Designing an antibody Fv against a DUF2653 domain

The chemical problem at this site is a mixed surface: leucines and aromatic rings lie among acidic side chains, with an occasional lysine, across helices, strands and loops. A binder has to cover the greasy parts without leaving the polar groups stranded. The target is a DUF2653 domain-containing protein from Oceanobacillus. Every structure and binding effect described here is computed rather than measured.

Target sequence: MQKLIIPEEDIVLAICMYIAEEQNMSADDVQVELFYDDYTGFSAEVVTSSGKQEWMTKQIIAALRKWIKENLHADPYAGLKLDLDRRNGIYARLRYNS

Starting Fv: VH: QVQLVQSGAEVKKPGSSVKVSCKASGYNFALYAYHWVRQAPGQGLEWMGWIFPHSGITQYNEKFKGRVTITADKSTSTAYMELSSLRSEDTAVYYCARIHGDKAYWGQGTTVTVSS VL: DIQMTQSPSSLSASVGDRVTITCKASQNINNYLAWYQQKPGKAPKSLISSASTLQSGVPSRFSGSGSGTDFTLTISSLQPEDFATYFCQQYFNLPHTFGQGTKVEIK

Folding the sequences together gives this model.
Amino acid sequence: MQKLIIPEEDIVLAICMYIAEEQNMSADDVQVELFYDDYTGFSAEVVTSSGKQEWMTKQIIAALRKWIKENLHADPYAGLKLDLDRRNGIYARLRYNS
Amino acid sequence: QVQLVQSGAEVKKPGSSVKVSCKASGYNFALYAYHWVRQAPGQGLEWMGWIFPHSGITQYNEKFKGRVTITADKSTSTAYMELSSLRSEDTAVYYCARIHGDKAYWGQGTTVTVSS
Amino acid sequence: DIQMTQSPSSLSASVGDRVTITCKASQNINNYLAWYQQKPGKAPKSLISSASTLQSGVPSRFSGSGSGTDFTLTISSLQPEDFATYFCQQYFNLPHTFGQGTKVEIK
């Protein structure tokens, strides 16, 4: 069973590209920072010309699924999970079935 | 205009290595994944792997058992595929492709001939 | 590995004919299937993704259907520029795999 580790910088880019397409702007105009808290879990702060918003795990996963399907040409509903450890920091893990 | 331009044809001996380049222009190189696909003469297509240059993460077809290495240089907007321990059955045209949503761009192909 | 089997391996047709090419996966791949067109000496051209989504700039006479294991590419009215080899590809699982191709020739 193969798996893929998607590092924090690619999660950030996936969110940037998702918003850029949705709001018809350049990905360079979207700023994203990821956070983890034991109480609230994973979140992202998203800043655009329209203002600031907070994304929760569901929205981060949705952006990653779109990125996986469109860029990697892969099944976006394979086992996808956000995680955190000392080695990787915040990351996503994708598990291929076979 | 989005364009992928590959390096020129190569003739190699068995046991050697080849490194094929794929230079992107007309867009931000690092925002997209690049797939490598080969086609032996008169045969179908075979997926080799991909790279996402933003972070450099990769996935490979296990058929090649570590003989393939895919890299990218963001400063030159160029993706690379290196295949080592060449055999005669590695004779093929090697393609790079950028696929994103409903748009796909292919390089022109690089012919690699492996003969003694 | 998921095996992709195309039918037929080749066919002869006239301009204006309706052409149907099938592709069968060795296991369920949902709709993670793409179709490509390739002319001699040229790179493949992407036609369809997600079994039925037409790529930008591809003529509407091309259509794709199916899900699970059985997929079809249809050319509703064959044009002179459509004489080529067509490949299906699954991207449900690694490694991505292609069908052996279907050559469409002038009758």
């Amino acid at each position: 069973m193969q798996k893929l580790i998607i590092p924090e910088e690619d999660i950030v880019l996936a969110i940037c590209m998702y918003i850029a397409e949705e709001q018809n702007m350049s990905a360079d105009d979207v700023q994203v920072e990821l956070f983890y808290d034991d109480y609230t879990g994973f979140s992202a702060e998203v800043v655009t010309s329209s203002g600031k918003q907070e994304w929760m795990t569901k929205q981060i996963i949705a952006a990653l699924r779109k990125w996986i399907k469109e860029n990697l040409h892969a099944d976006p509903y394979a086992g996808l999970k956000l995680d955190l450890d000392r080695r990787n920091g915040i990351y996503a893990r994708l598990r291929y079935n076979s | 205009q989005v364009q992928l331009v590959q390096s020129g044809a190569e003739v190699k001996k068995p046991g050697s290595s080849v490194k094929v380049s794929c230079k992107a222009s007309g867009y931000n190189f690092a925002l997209y994944a690049y797939h490598w696909v080969r086609q032996a003469p008169g045969q179908g297509l075979e997926w080799m792997g991909w790279i996402f240059p933003h972070s450099g993460i990769t996935q490979y077809n296990e058929k090649f058992k570590g003989r393939v290495t895919i890299t990218a240089d963001k400063s030159t907007s160029t993706a690379y595929m290196e295949l080592s321990s060449l055999r005669s059955e590695d004779t093929a045209v090697y393609y790079c492709a950028r696929i994103h949503g409903d748009k796909a761009y292919w390089g022109q192909g690089t012919t690699v001939t492996v003969s003694s | 590995d998921i095996q992709m089997t195309q039918s037929p391996s080749s066919l002869s047709a006239s301009v204006g004919d309706r052409v149907t090419i099938t592709c069968k996966a060795s296991q369920n791949i949902n709709n993670y299937l793409a179709w490509y067109q390739q002319k001699p000496g040229k790179a493949p051209k992407s036609l369809i993704s997600s079994a039925s989504t037409l790529q930008s700039g591809v003529p509407s006479r091309f259509s794709g259907s199916g899900s699970g294991t059985d997929f079809t590419l249809t050319i509703s009215s064959l044009q002179p520029e459509d004489f080529a080899t067509y490949f299906c590809q699954q991207y449900f699982n690694l490694p991505h795999t292609f069908g052996q191709g279907t050559k469409v020739e002038i009758k």

Binder residues carry H: or L: for the heavy or light chain, and target residues have no prefix. Numbering is sequential along each chain, not by an antibody scheme. Each mutant is made from, and compared with, the best design so far, called the reference.

1. With H:S55Y and L:Y32R, predicted binding is much weaker than in the starting Fv. H:S55, in CDR-H2, lies against P7 and E9 and hydrogen-bonds to D10, while L:Y32, in CDR-L1, hydrogen-bonds to D75 and rests on D75 and P76. The mutant cannot be placed reliably, so its contacts are unknown. Tyrosine may be too bulky for the serine's niche.

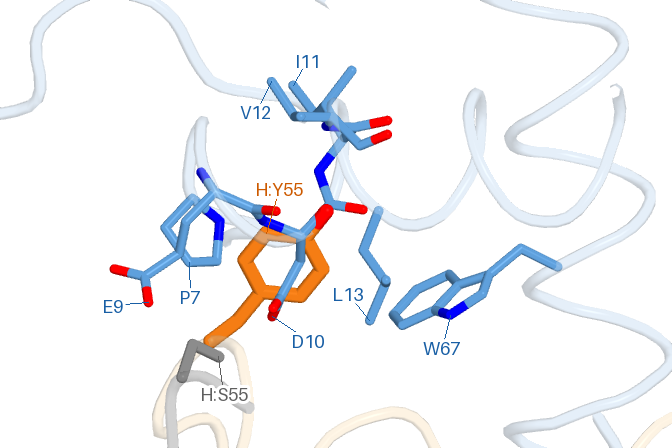
H:S55Y near P7, E9 and D10, with the mutant laid onto the earlier pose, the old side chain gray, the new one orange and target residues blue. In every panel, a dashed line is a polar contact in that particular model; the discussion ignores those that don't recur across predictions.

2. Computationally, the mutant carrying H:I57V and L:N93D binds far less favorably than the reference. Valine, one carbon shorter, keeps P7 but no longer reaches L4. In CDR-L3, L:N93 hydrogen-bonds to the N97 backbone, whereas aspartate, which lacks the amide NH2, only touches that residue. Either loss could matter.

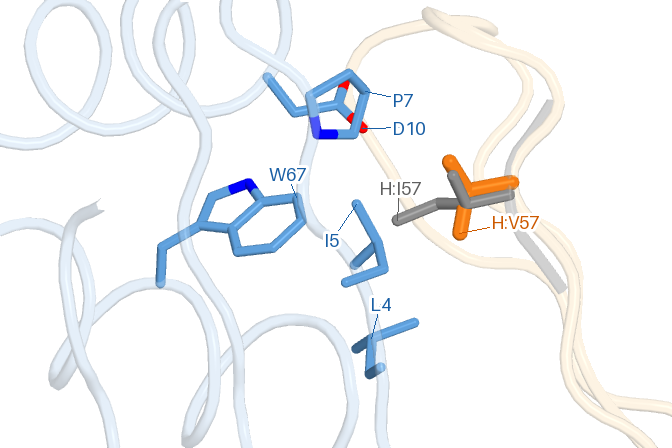
H:I57V beside L4 and P7.

3. Swap in H:F52M and H:G101H, and the Fv is predicted to become a much weaker binder. The H:F52 ring in CDR-H2 covers D10, L13 and W67; methionine keeps only W67, and nearby H:H54 loses its hydrogen bond to D10. In CDR-H3, histidine preserves the glycine's backbone bond with E70 and adds packing there, so the missing ring is the likelier cause.

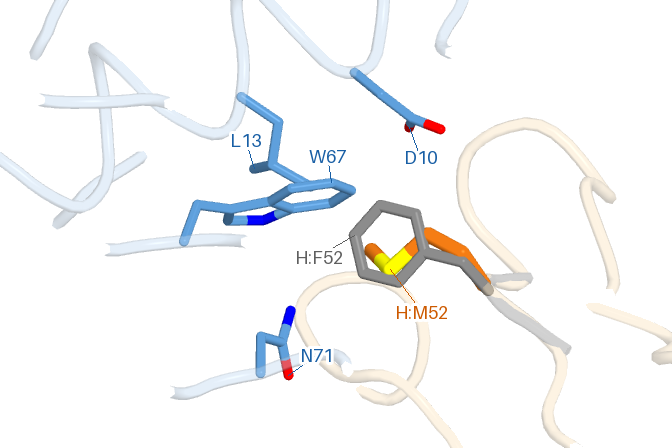
H:F52M among D10, L13 and W67.

4. With H:L31T and L:F92H, the modelled hold on the target tightens. In CDR-H1, threonine keeps the leucine's contact with L13 but gives up M17. In CDR-L3, phenylalanine only leans on D75, whereas histidine hydrogen-bonds to it, plausibly a better match for a carboxylate. L:Y91 gains a backbone bond with D75, and H:A33 and H:F52 now pack against L72. Both swaps carry forward in the new reference, their separate shares unknown.

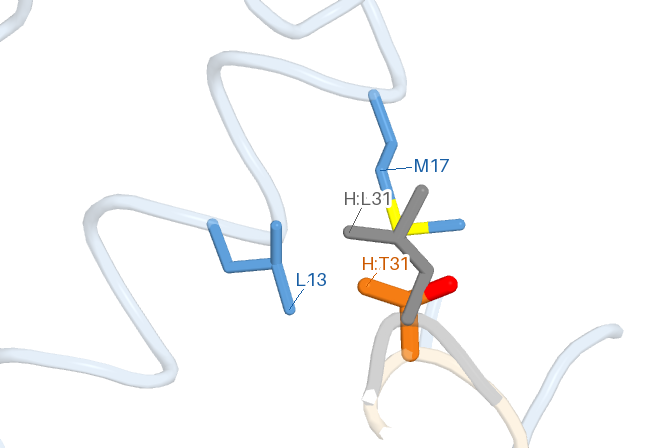
H:L31T beside L13 and M17.

5. For H:Y32L with H:I99V, the prediction is much looser binding. H:32 only grazes N71 before and after, and valine in CDR-H3 still meets H73 as isoleucine does. The losses appear next door, where H:H100 lets go of E70 and its hydrogen bond to N71. The loop may have shifted, though the contacts hardly explain so large a drop.

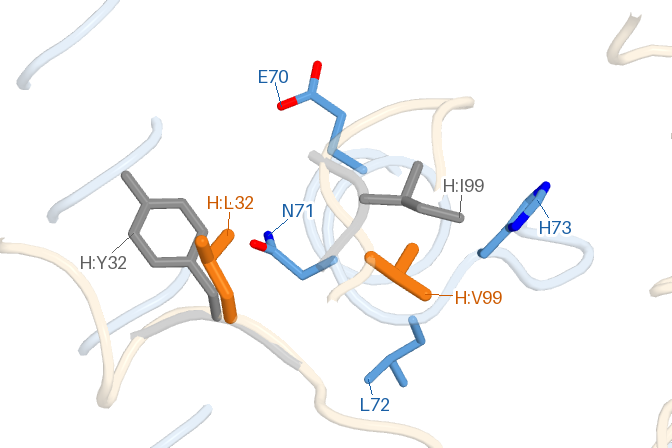
H:I99V and H:Y32L near E70, N71, L72 and H73.

6. In the calculation, the mutant with H:Y32K and L:S50R compares very poorly with the reference. Lysine, like tyrosine, only brushes N71. In CDR-L2, arginine replaces a small serine at the edge of K69, bringing two positive charges together, which probably repel. H:A33, H:H35 and H:F52 also lose their contacts with L72.

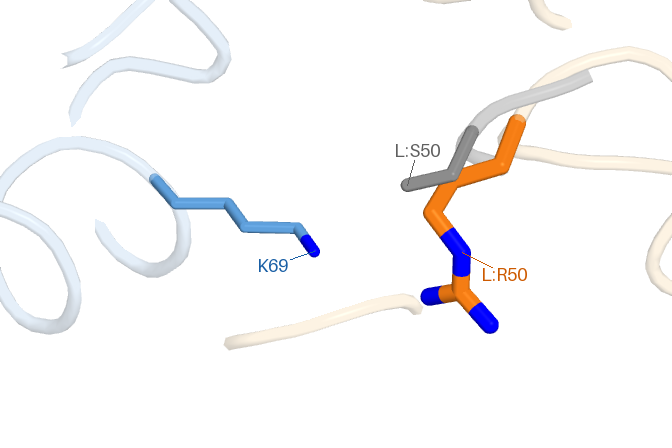
L:S50R next to K69.

7. Introduce L:N93Q and L:L94Q, and the expected result is a weaker binder. The longer amide at L:93 loses the bond to the N97 backbone, suggesting that reach matters as well as chemistry. L:L94 packs against Q2 and Y96; glutamine keeps Y96 and hydrogen-bonds to it, but drops Q2. H:F52 also slips off L72.

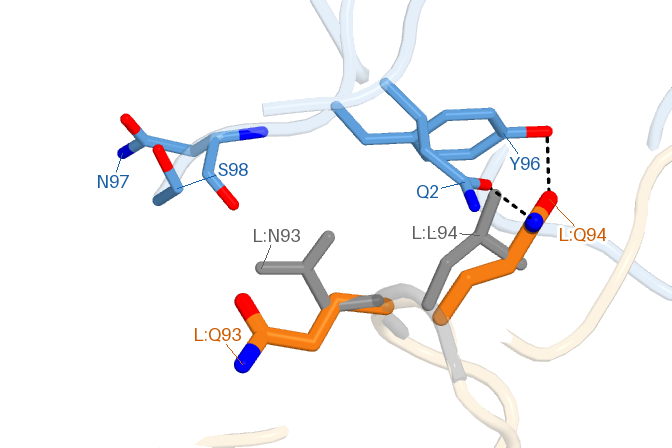
L:L94Q and L:N93Q near Q2, Y96 and N97.

8. With H:S55H and H:I99L, the predicted grip loosens sharply. The reference has serine bonded to D10 and isoleucine against H73, but the mutant yields no trustworthy arrangement to compare. As in mutant 1, a ring replaces the small H:S55, so crowding is plausible, although the altered branching at H:99 could also be responsible.

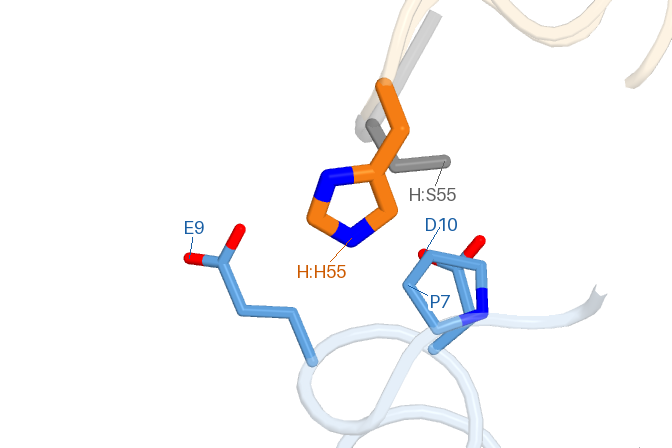
H:S55H near P7, E9 and D10.

9. For H:I57L with L:A34N, computed binding is far weaker. Leucine keeps L4 and P7 and adds I6, while asparagine in CDR-L1, like alanine, scarcely reaches H73. Elsewhere, H:A33 and H:H35 move from L72 to N71, and H:F52 loses L72. An extra local contact may be worth little if the interface shifts around it.

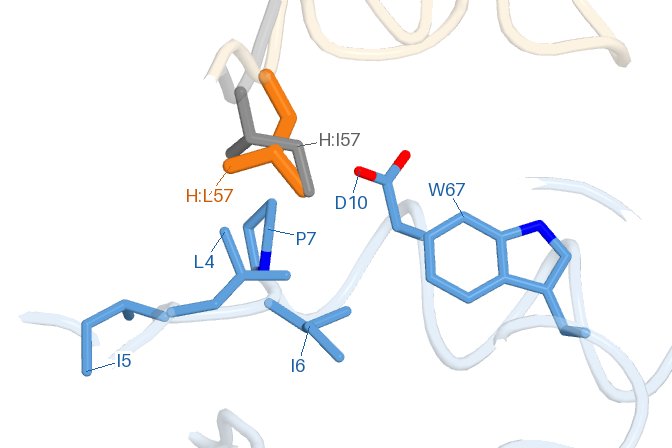
H:I57L beside L4, I6 and P7.

10. Computationally, the Fv carrying H:Q59M and H:I99V binds less favorably than the reference. Methionine in CDR-H2 keeps the glutamine's contact with L4 and adds Y96, and valine still touches H73. However, H:F52 loses L72, and H:H100 loses N71. The hydrogen bond to N71 also disappears in mutant 5, which hints that the shared valine disturbs CDR-H3.

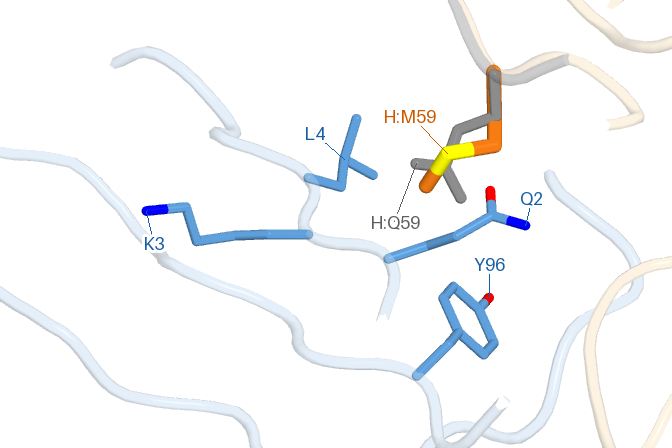
H:Q59M near L4 and Y96.

11. Swap in L:Y32D and L:N93Y, and the model gives a far weaker binder. Aspartate forms a salt bridge with K69 but abandons the tyrosine's packing on D75 and P76. Tyrosine at L:93 loses the N97 bond and finds no lasting partner. The heavy chain's contacts with L72 erode too, and the new charge pair apparently cannot make up for all this.

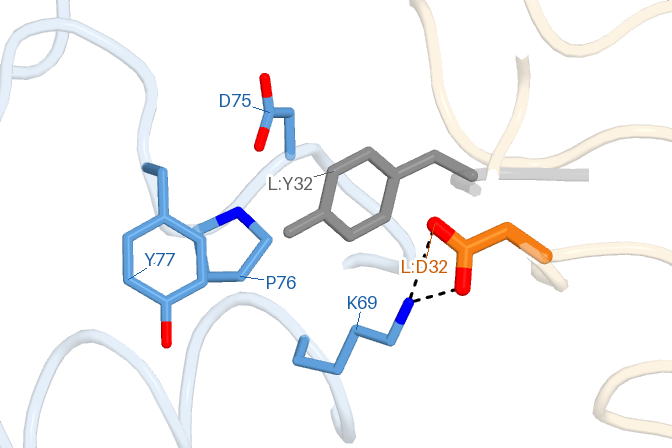
L:Y32D near K69, D75 and P76.

12. With L:Y32R and L:S50A, the computed hold slackens greatly. Arginine pairs with D75 and still touches P76, which looks chemically sensible, while alanine gives up the serine's faint contact with K69. Yet H:H35 and H:F52 lose L72, and H:H100 loses its bond to N71. This loop may prefer a flat ring to either charge, though no mutant isolates L:32.

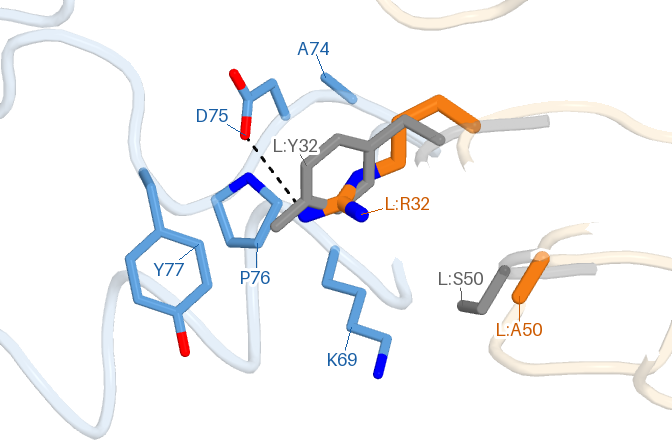
L:Y32R and L:S50A near K69, D75 and P76.

13. For H:F52Y with H:I99L, the prediction is much poorer binding. In the reference, H:F52 nestles among D10, L13, W67 and L72, and H:I99 meets H73; the mutant has no dependable pose. The added hydroxyl may not fit this largely nonpolar pocket. But H:I99L also occurs in mutant 8, which is equally hard to place, so the leucine could be the cause.

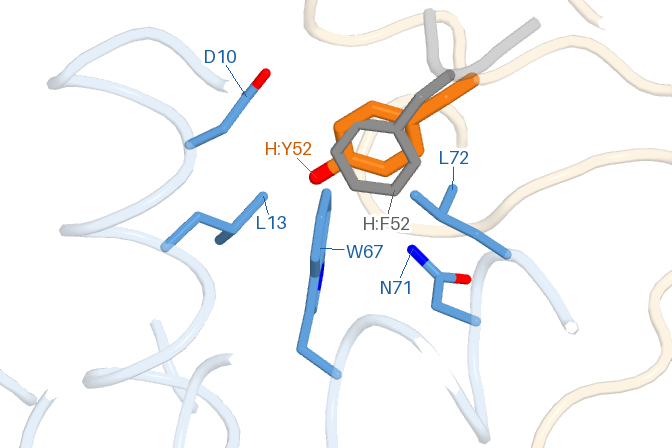
H:F52Y among D10, L13, W67 and L72.

14. In the calculation, the mutant with H:Y32H and H:G101K binds more favorably than the reference. Histidine drops the tyrosine's marginal contact with N71. Lysine keeps the glycine's backbone bond with E70 and reaches E21 to form a salt bridge. H:D102 gains a salt bridge with K69 and a backbone bond with E70, and H:I99 adds N71, while H:H100 loses contacts with E70 and N71. Charge pairing is a plausible source of the gain, and both swaps enter the new reference.

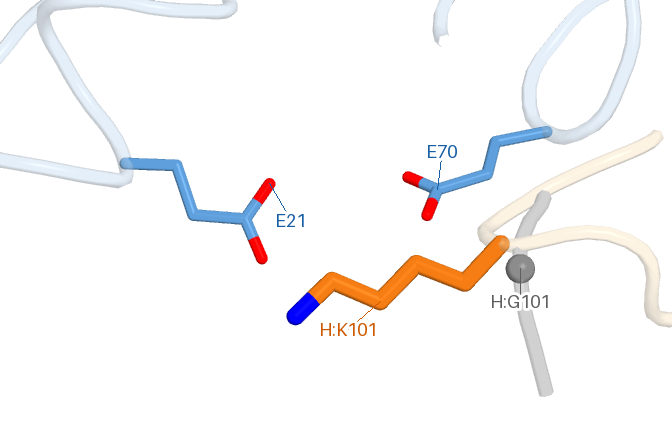
H:G101K near E21 and E70.

15. Put in H:I57K and L:A34N, and the Fv is expected to bind much more weakly. Lysine touches I5 and P7 but leaves L4, placing a charge on a greasy patch. Asparagine now hydrogen-bonds to H73, but L:Q89 loses its own bond there, so one partner merely replaces another. Since L:A34N is also in mutant 9, H:57 cannot take the blame alone.

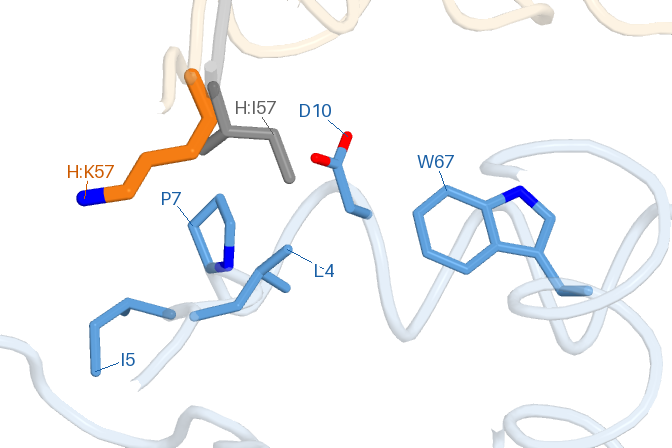
H:I57K near L4, I5 and P7.

16. With H:D102G and L:Y32F, the predicted hold is about unchanged, and the reference stays. Phenylalanine packs on D75 and P76 just as tyrosine does, suggesting that the hydroxyl is dispensable. Glycine loses the aspartate's salt bridge with K69 and its bonds to E70 and H73, while H:H100 and H:K101 gain packing on E70. That may compensate, or the two swaps may offset each other.

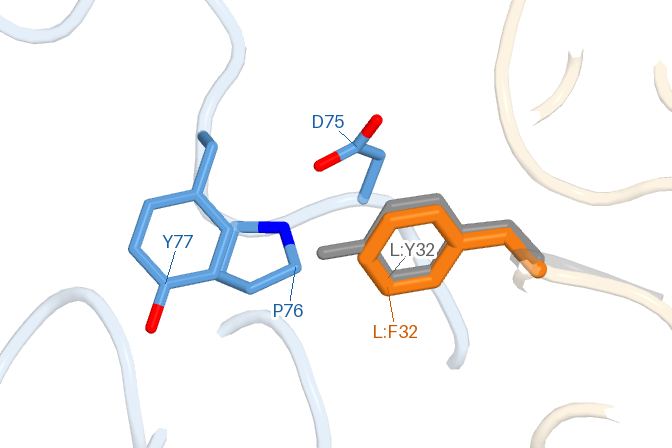
L:Y32F beside D75 and P76.

The best design overall is mutant 14, which carries H:L31T, H:Y32H, H:G101K and L:F92H. It is predicted to bind far better than the starting Fv, with a confidently modelled interface.

Final Fv: VH: QVQLVQSGAEVKKPGSSVKVSCKASGYNFATHAYHWVRQAPGQGLEWMGWIFPHSGITQYNEKFKGRVTITADKSTSTAYMELSSLRSEDTAVYYCARIHKDKAYWGQGTTVTVSS VL: DIQMTQSPSSLSASVGDRVTITCKASQNINNYLAWYQQKPGKAPKSLISSASTLQSGVPSRFSGSGSGTDFTLTISSLQPEDFATYFCQQYHNLPHTFGQGTKVEIK

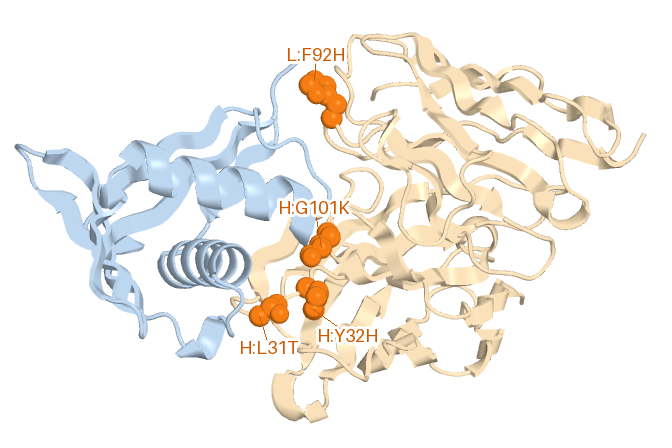
The whole final complex, with the target pale blue, the binder pale orange and the side chains that differ from the start as orange spheres.

What does this target want? Since all swaps come in pairs, each single-position preference is an inference. The predictions favor a nonpolar core, with H:W50 on L4 and L72, phenylalanine at H:52 against L13, W67 and L72, isoleucine at H:57 on L4 and P7, and isoleucine at H:99 on N71 and H73. In the light chain, they favor an aromatic ring at L:32 over D75 and P76, with leucine at L:94 against Y96.

Around that core, the predictions favor polar groups of suitable reach: H:H54 and a small H:S55 for D10, histidine at L:92 for D75, and lysine at H:101 for E21. Threonine suffices at H:31, asparagine is best kept at L:93, and H:D102 appears replaceable despite its contacts. They argue against rings at H:55, charges at H:57 or L:32, a positive side chain facing K69, asparagine at L:34, and even conservative swaps that loosen the heavy chain's fit around L72.